Tuning a minibinder against the phosphatase SixA

The target is SixA from Acidobacteriota, a phosphohistidine phosphatase, which removes phosphate from histidine side chains.

Target sequence: MATELQLLLVRHAIAEERGAAWPDDEQRPLSHDGARKWKRAARGLARVVPVVDHLLTSPLTRTFQTAEILAKALSPSPKVQLLDALRPATRPGALVTALRARSPKGTVALVGHEPMLSELAALLLHLQGPLEFRKGAAMLLITSGFGTRGPARLEWFLTPRVLREVAGKD

The 70-residue starting binder: MSRRERAEQRKFERLMRIIKALAGGDRGDKVIFGGLTERLVEALREKAREKGLEVRMEFEDGELVVTNLR

Structure prediction before any mutation:
């Protein structure tokens, strides 16, 4: 029997606006308000995914900051690991190849970008159209073959507002 | 309770926590759950009604879309 893997897909939180202040878009960080809201949403996420065995992120500043905040909300706190295949321009198939090469087990969180996360979800779930992620949204999938052994199962897809409400009051 | 029944009860409780959180959010907010049985969905509908949650629950092909109406 094939071992099931839990994939937690997370779109980075609200970042600073693009523009002249951020000539290198890869260094554009989370906004102050975006980081504050994400800290609360990450606490909510921790209540519905208590253990993350591997936390992988795109190397861009906004995704890395999103992953670090999430790691701090989790207990035990996973190390944040970079995965270049999570960069915005990467195709979902190349990401799957990179994940297979790591042979991860348990729960793997992937912090990345649109539209790649929507495209990955569609690939794994065998969808005809995308399920669009809001910034700070999270989706939990169960897979044993990355879609090649039948579609993955969608466990849930949650907005950042719902995650903040799950966290409760500060 | 069997191992399967305990797992289903924990899943029910987790889903209800999320649905309650949704109902406290903005009108029109949605969450999506997959891999549900009709039996579990009926239990969720009953509990949501019992708690007075103003949500719409649309179930098809194992997927439940819950929309906050309030």
């Amino acid at each position: 029997m094939a071992t099931e893997l839990q994939l937690l897909l997370v779109r980075h939180a609200i970042a600073e606006e693009r523009g002249a202040a951020w000539p290198d878009d890869e260094q554009r960080p989370l906004s102050h308000d975006g980081a504050r809201k994400w800290k609360r949403a990450a606490r909510g996420l921790a209540r519905v995914v208590p253990v993350v065995d591997h936390l992988l992120t795109s190397p861009l500043t906004r995704t890395f900051q999103t992953a670090e905040i999430l790691a701090k909300a989790l207990s035990p706190s996973p190390k944040v690991q970079l995965l270049d295949a999570l960069r915005p321009a990467t195709r979902p198939g190349a990401l799957v190849t990179a994940l297979r090469a790591r042979s991860p087990k348990g729960t793997v969180a992937l912090v990345g970008h649109e539209p790649m996360l929507s495209e990955l979800a569609a690939l794994l779930l065998h969808l005809q159209g995308p399920l669009e992620f809001r910034k700070g949204a999270a989706m939990l999938l169960i897979t044993s073959g990355f879609g090649t052994r039948g579609p993955a199962r969608l466990e849930w897809f949650l907005t950042p507002r719902v995650l903040r409400e799950v966290a409760g009051k500060d | 309770m069997s191992r399967r029944e305990r797992a289903e009860q924990r899943k029910f409780e987790r889903l209800m926590r999320i649905i309650k959180a949704l109902a406290g959010g903005d009108r029109g907010d949605k969450v999506i759950f997959g891999g549900l049985t009709e039996r579990l969905v009926e239990a969720l509908r009953e509990k949501a009604r019992e708690k007075g949650l103003e949500v719409r629950m649309e179930f098809e092909d194992g997927e439940l879309v819950v929309t906050n109406l309030r």

The site on SixA combines a strand, Arg153 to Leu158, with a helical surface that includes Val48, Arg161, Val162, Glu165 and Val166. The binder meets it with its first helix, its first strand and the adjoining loops. All structures and binding effects here are computed, and none has been tested experimentally. Each design is built from and compared with the best so far, called the parent sequence.

The binder bearing V31I, G34Y and E63Y is predicted to stick worse than the starting sequence. Originally, Val31 in the first strand rests on target Leu158 and Val162, Gly34 makes backbone hydrogen bonds with target Leu154 and Glu155, and Glu63 in the third strand grazes that leucine. The variant cannot be placed reliably, so the cause is unclear.

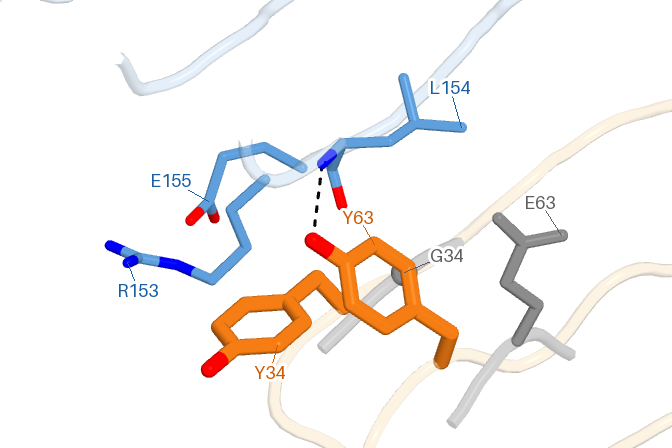
G34Y and E63Y near target Arg153, Leu154 and Glu155, with old side chains gray, new ones orange and target residues blue. Here and below, any dashes link polar atoms that lie close in one sampled model; a bond that most other predictions lack is treated as absent in the text.

With G25D, predicted affinity falls. The binder's Gly25, in the loop after the first helix, only brushes target Arg161. An aspartate might seem a natural partner for arginine, but no dependable binding arrangement emerges.

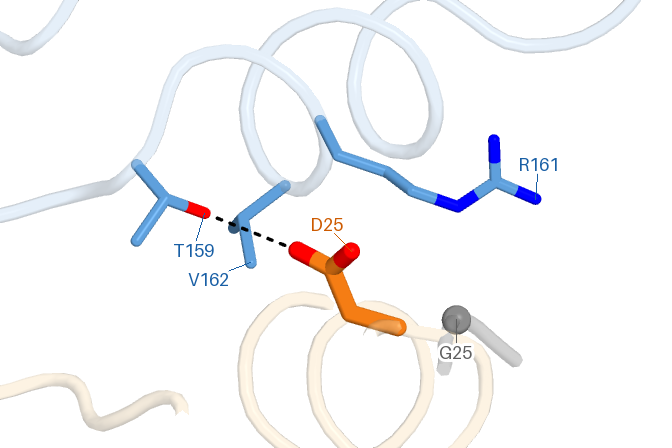
G25D near target Thr159, Arg161 and Val162.

The G25T variant is modeled as a far stronger binder and becomes the parent sequence. Threonine nestles against target Arg161, Val162 and Glu165, probably filling space that glycine leaves empty without adding aspartate's charge. Elsewhere, binder Arg17 gains contact with target Val166, while binder Ile32 stops packing against target Phe157.

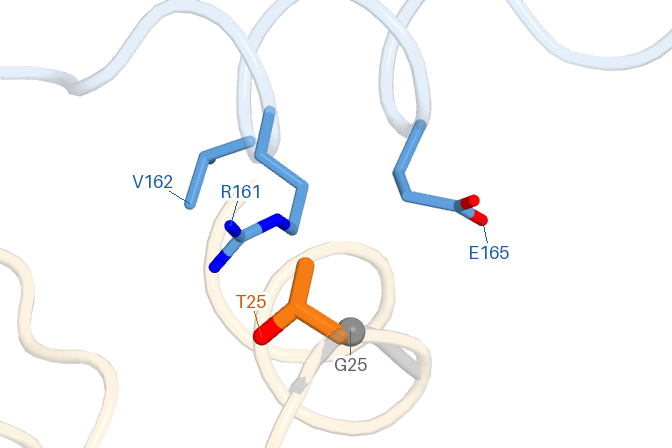
G25T beside target Arg161, Val162 and Glu165.

With T25Q and D29E, the computed interaction is severely undermined. Of threonine's target partners, glutamine keeps only Arg161. In the binder's first strand, Asp29 forms a salt bridge with that arginine, whereas the longer glutamate turns to target Arg134 and Thr159. Either change could be responsible.

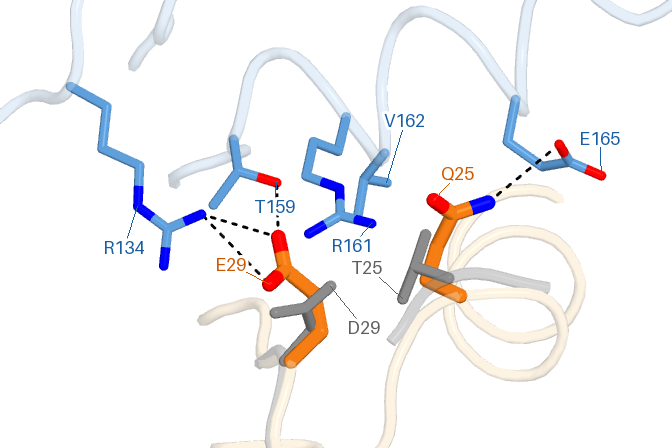
T25Q and D29E with target Arg134, Thr159, Arg161, Val162 and Glu165.

For K11Y, the predicted verdict is a loss. Lys11 in the binder's first helix hardly reaches target Glu155, while tyrosine hydrogen-bonds to it. The contacts do not explain the result, though losing a positive charge near glutamate may matter.

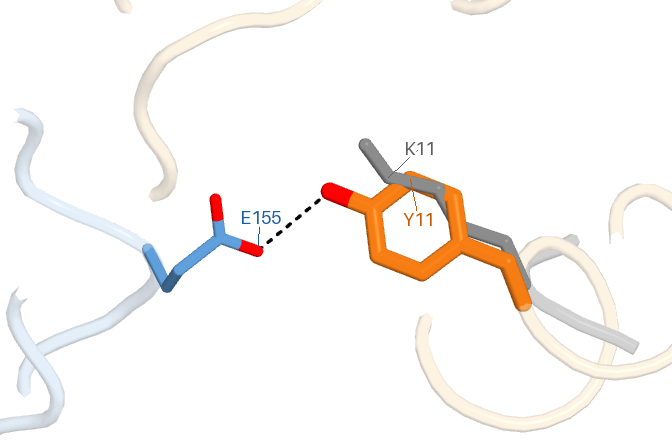
K11Y beside target Glu155.

The binder carrying T25Y and I32M is expected to stick far worse. In the parent sequence, Thr25 sits against the target helix, while Ile32 touches target Leu154 and pairs with the backbone of target Phe157. Tyrosine may be too bulky for the loop, but there is no trustworthy complex to show this.

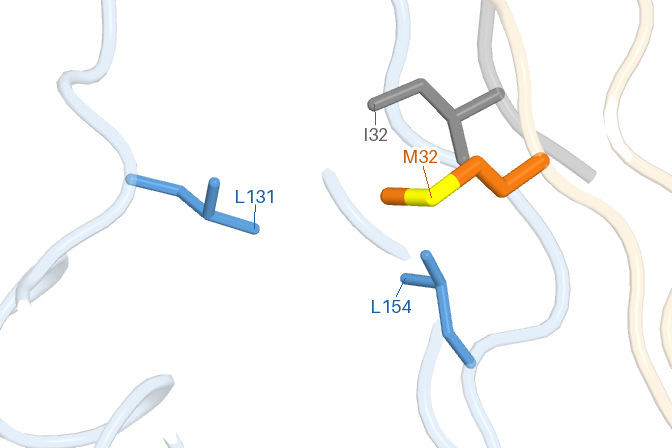
I32M near target Leu131 and Leu154.

With E63I, predicted affinity improves greatly, and the mutation is kept. The binder's glutamate only skims target Leu154, and isoleucine makes no consistent target contact, so direct interactions do not account for the gain. Binder Ile32 does regain its packing against target Phe157. Removing a charge beside this hydrophobic patch may help the strands settle together.

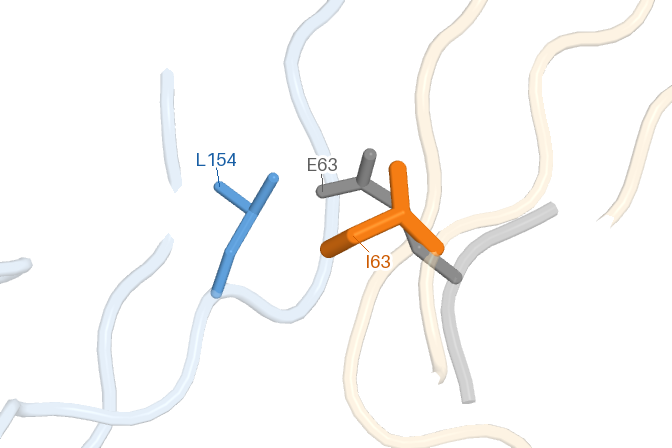
E63I near target Leu154.

The F33Y variant is modeled as a much weaker binder. Either ring on the binder's first strand lies against target Trp156. The variant even adds a salt bridge from Lys11 to target Glu155 and a hydrogen bond from Arg17 to the backbone of target Arg47. The contacts offer no explanation, although burying a hydroxyl can be costly.

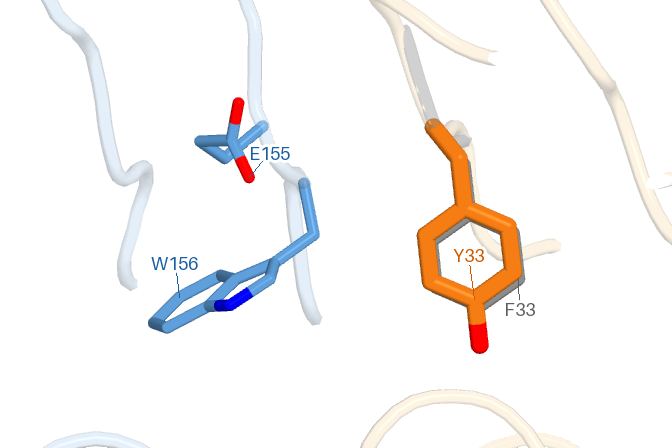
F33Y beside target Glu155 and Trp156.

Together, D26K and G35N reinforce the predicted interaction, and both loop mutations enter the parent sequence. Where Gly35 scarcely meets target Leu154, asparagine makes a backbone hydrogen bond with it, leans on target Arg153 and hydrogen-bonds to target Glu155. Binder Lys11 also gains a salt bridge to that glutamate. Lys26 still touches target Arg161 but replaces a salt bridge with like charges. Asparagine looks the likelier contributor, though it is not tested alone.

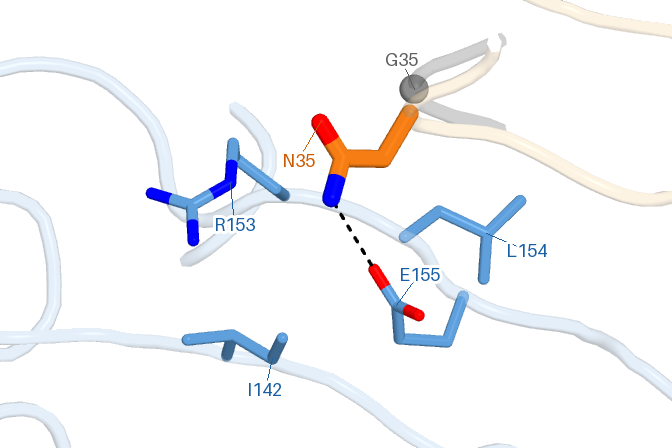
G35N among target Ile142, Arg153, Leu154 and Glu155.

For G34I, the computed verdict is a large loss. The binder's Gly34 bonds to the target backbone at Leu154 and Glu155, and with isoleucine there is no convincing fit. Glycine's lack of a side chain probably allows a close approach or a backbone shape that larger residues cannot manage.

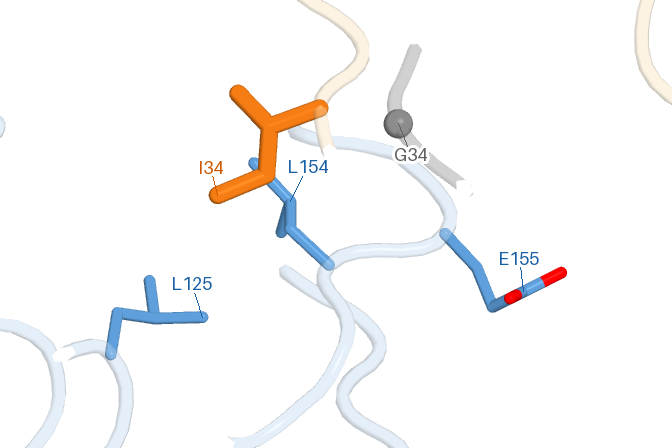
G34I near target Leu125, Leu154 and Glu155.

The binder bearing R17Y, L22W and N35Y is predicted to stick far worse. On the first helix, Tyr17 keeps arginine's target partners, Arg47 and Val166, and Trp22 presses on target Val162, which leucine only grazes. But Tyr35 loses asparagine's hydrogen bonds, and binder Arg14, Ala21 and Thr25 lose packing against target Val48, Glu165 and Arg161, respectively. The large rings may be displacing their neighbors.

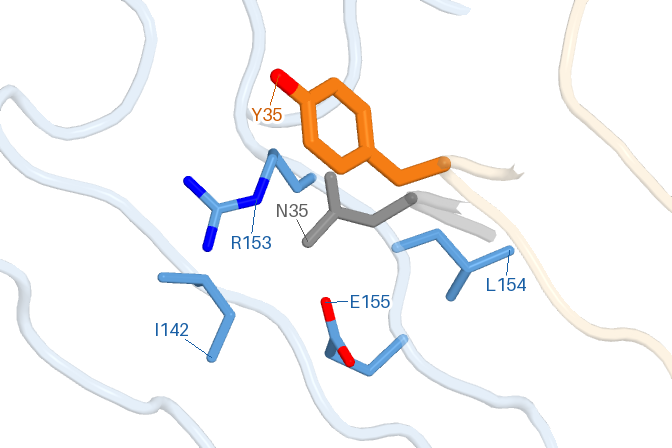
N35Y among target Ile142, Arg153, Leu154 and Glu155.

With I18K, D29K and N35S, predicted affinity drops sharply, and the binder's placement becomes uncertain. Each mutation is a plausible liability. Ile18 on the first helix sits against hydrophobic target Val48 and Leu158, a poor home for lysine. D29K reverses the charge facing target Arg161, and serine may be too short to replace Asn35 along the target strand.

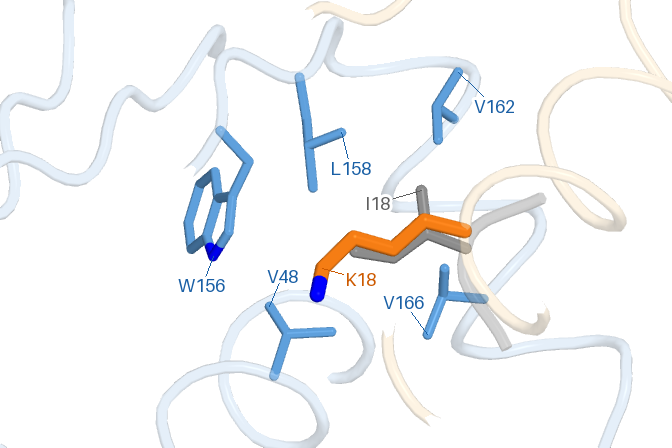
I18K near target Val48, Trp156, Leu158, Val162 and Val166.

The variant with D29P and K30F is modeled as a far weaker binder. Proline touches target Arg161 but gives up the salt bridge, and phenylalanine, like lysine, hardly reaches target Thr159 and Val162. Binder Thr25 loses target Val162, and binder Lys26 leaves target Arg161, suggesting that the preceding loop shifts.

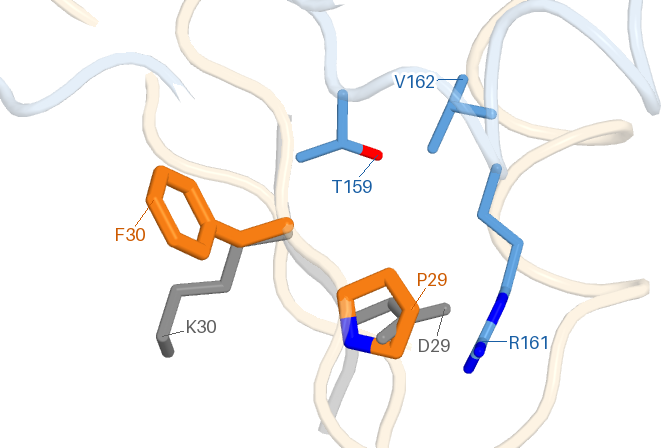
D29P and K30F near target Thr159, Arg161 and Val162.

T25L and I32Y leave the computed interaction essentially undisturbed, and neither is kept. Leucine covers the same target residues as threonine, consistent with packing being what matters there. Tyr32 preserves the packing and backbone bond with target Phe157 and also reaches target Leu131, while binder Lys26 loses touch with target Arg161.

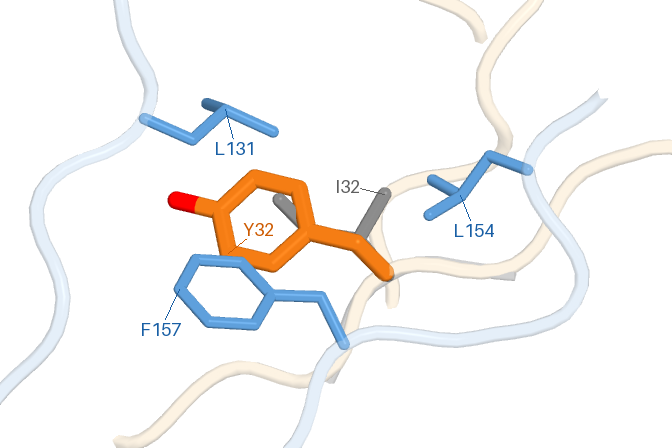
I32Y beside target Leu131, Leu154 and Phe157.

For R14K and R17T on the first helix, the predicted verdict is neutral, so the parent sequence stands. Lys14 keeps arginine's contact with target Val48 and adds a hydrogen bond to its backbone, while the shorter Thr17 largely lets go of target Arg47 and Val166. The effects may cancel, or both may be small.

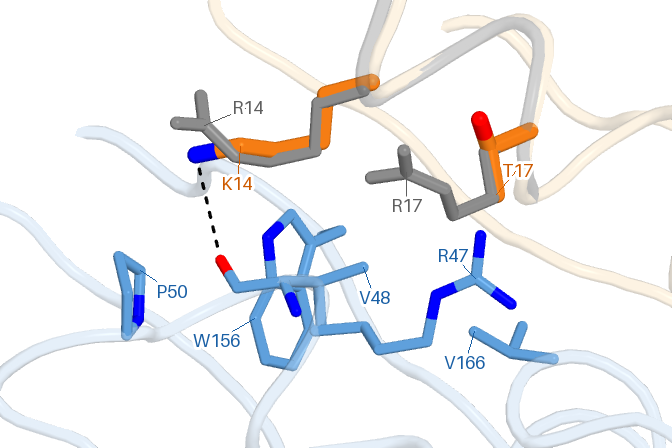
R14K and R17T near target Arg47, Val48 and Val166.

The binder carrying G24R and G34R is expected to stick far worse. Gly24, at the end of the first helix, has only a glancing contact with target Glu165, whereas Gly34 pairs with the target strand. No reliable complex emerges, but the G34I result makes G34R the stronger suspect.

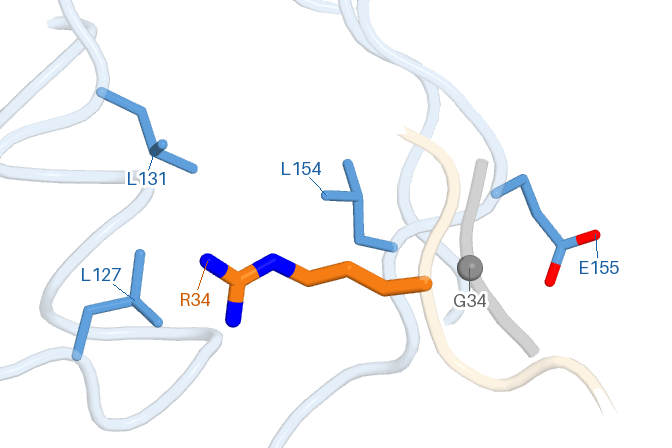
G34R near target Leu127, Leu131, Leu154 and Glu155.

With K26F, predicted affinity holds about level, and lysine stays. Both side chains rest against target Arg161. Phenylalanine removes the pairing of like charges without benefit, suggesting that repulsion costs little at this loop position.

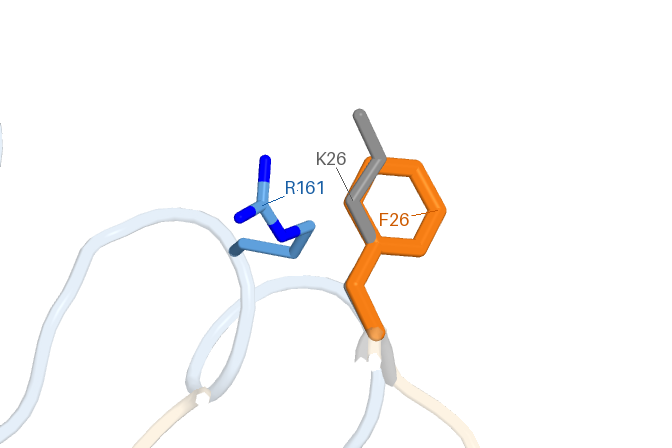
K26F beside target Arg161.

The variant with L15F, G24R and F33L is modeled as the stronger binder and becomes the parent sequence. On the first helix, Phe15 lies against target Glu155, where leucine has no steady contact. Arg24 forms a salt bridge with target Glu165 and hydrogen-bonds to its backbone, and binder Ile63 now meets target Leu154. These gains apparently outweigh Leu33's reduced contact with target Trp156 and Gly34's lost bond to target Leu154, though no single mutation can take the credit.

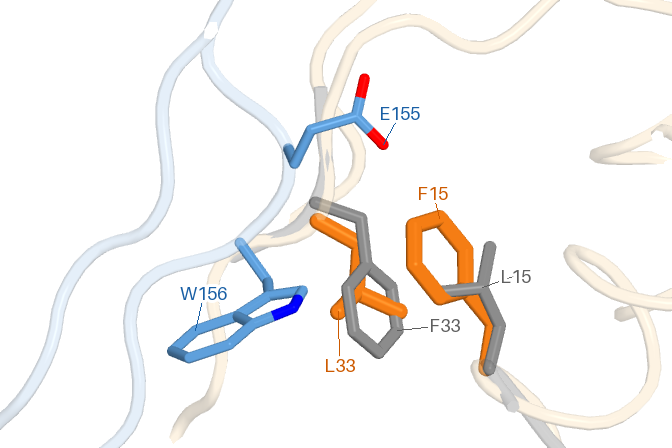
F33L and L15F beside target Glu155 and Trp156.

R14I and K26D leave the predicted interaction about the same and are not carried forward. Isoleucine touches target Val48 just as arginine does. Asp26 restores the salt bridge with target Arg161 for no net gain, again suggesting that charge matters little at this binder position.

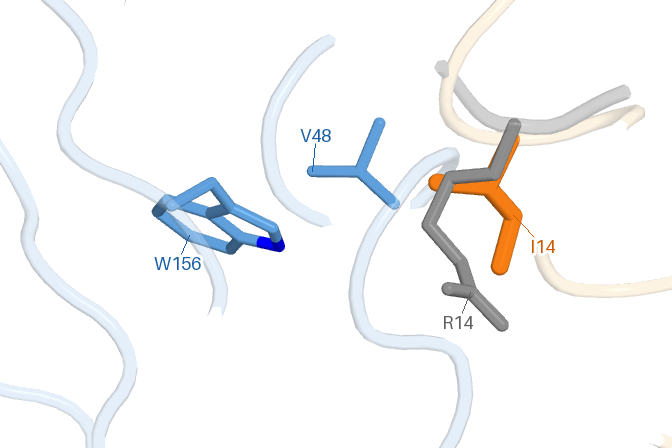
R14I near target Val48 and Trp156.

The best design carries L15F, G24R, G25T, D26K, F33L, G35N and E63I. It is predicted to bind far better than the start, with a confidently modeled interface.

Final sequence: MSRRERAEQRKFERFMRIIKALARTKRGDKVILGNLTERLVEALREKAREKGLEVRMEFEDGILVVTNLR

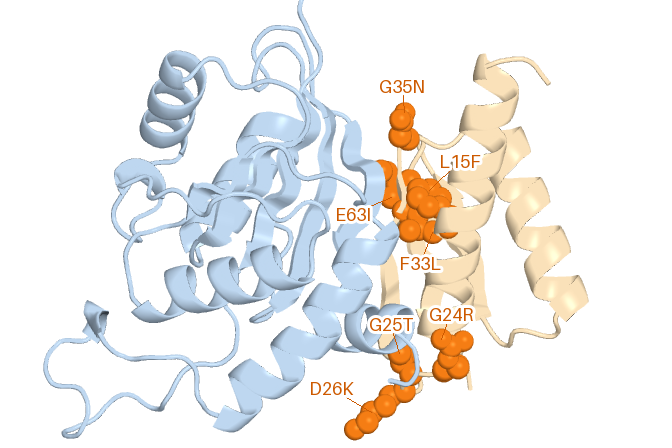
The final complex, with the target pale blue, the binder pale orange and side chains that differ from the start as orange spheres.

Along the target strand, the predictions favor backbone pairing through binder Ile32, Gly34 and Asn35, with isoleucine preferred to glutamate at nearby position 63. Hydrophobic binder residues Ile18 and Val31 cover target Val48, Leu158 and Val162. Against the target helix, the favored binder has an uncharged, moderately sized residue such as threonine at 25, with Asp29 facing target Arg161 and Arg24 facing target Glu165. Binder positions 14 and 26 appear tolerant.

The predictions argue against a bulky replacement for the binder's Gly34, aspartate at 25, and tyrosine at 11 or 33. Charging position 18 or replacing Asp29 also looks risky, although that evidence comes only from combined mutations.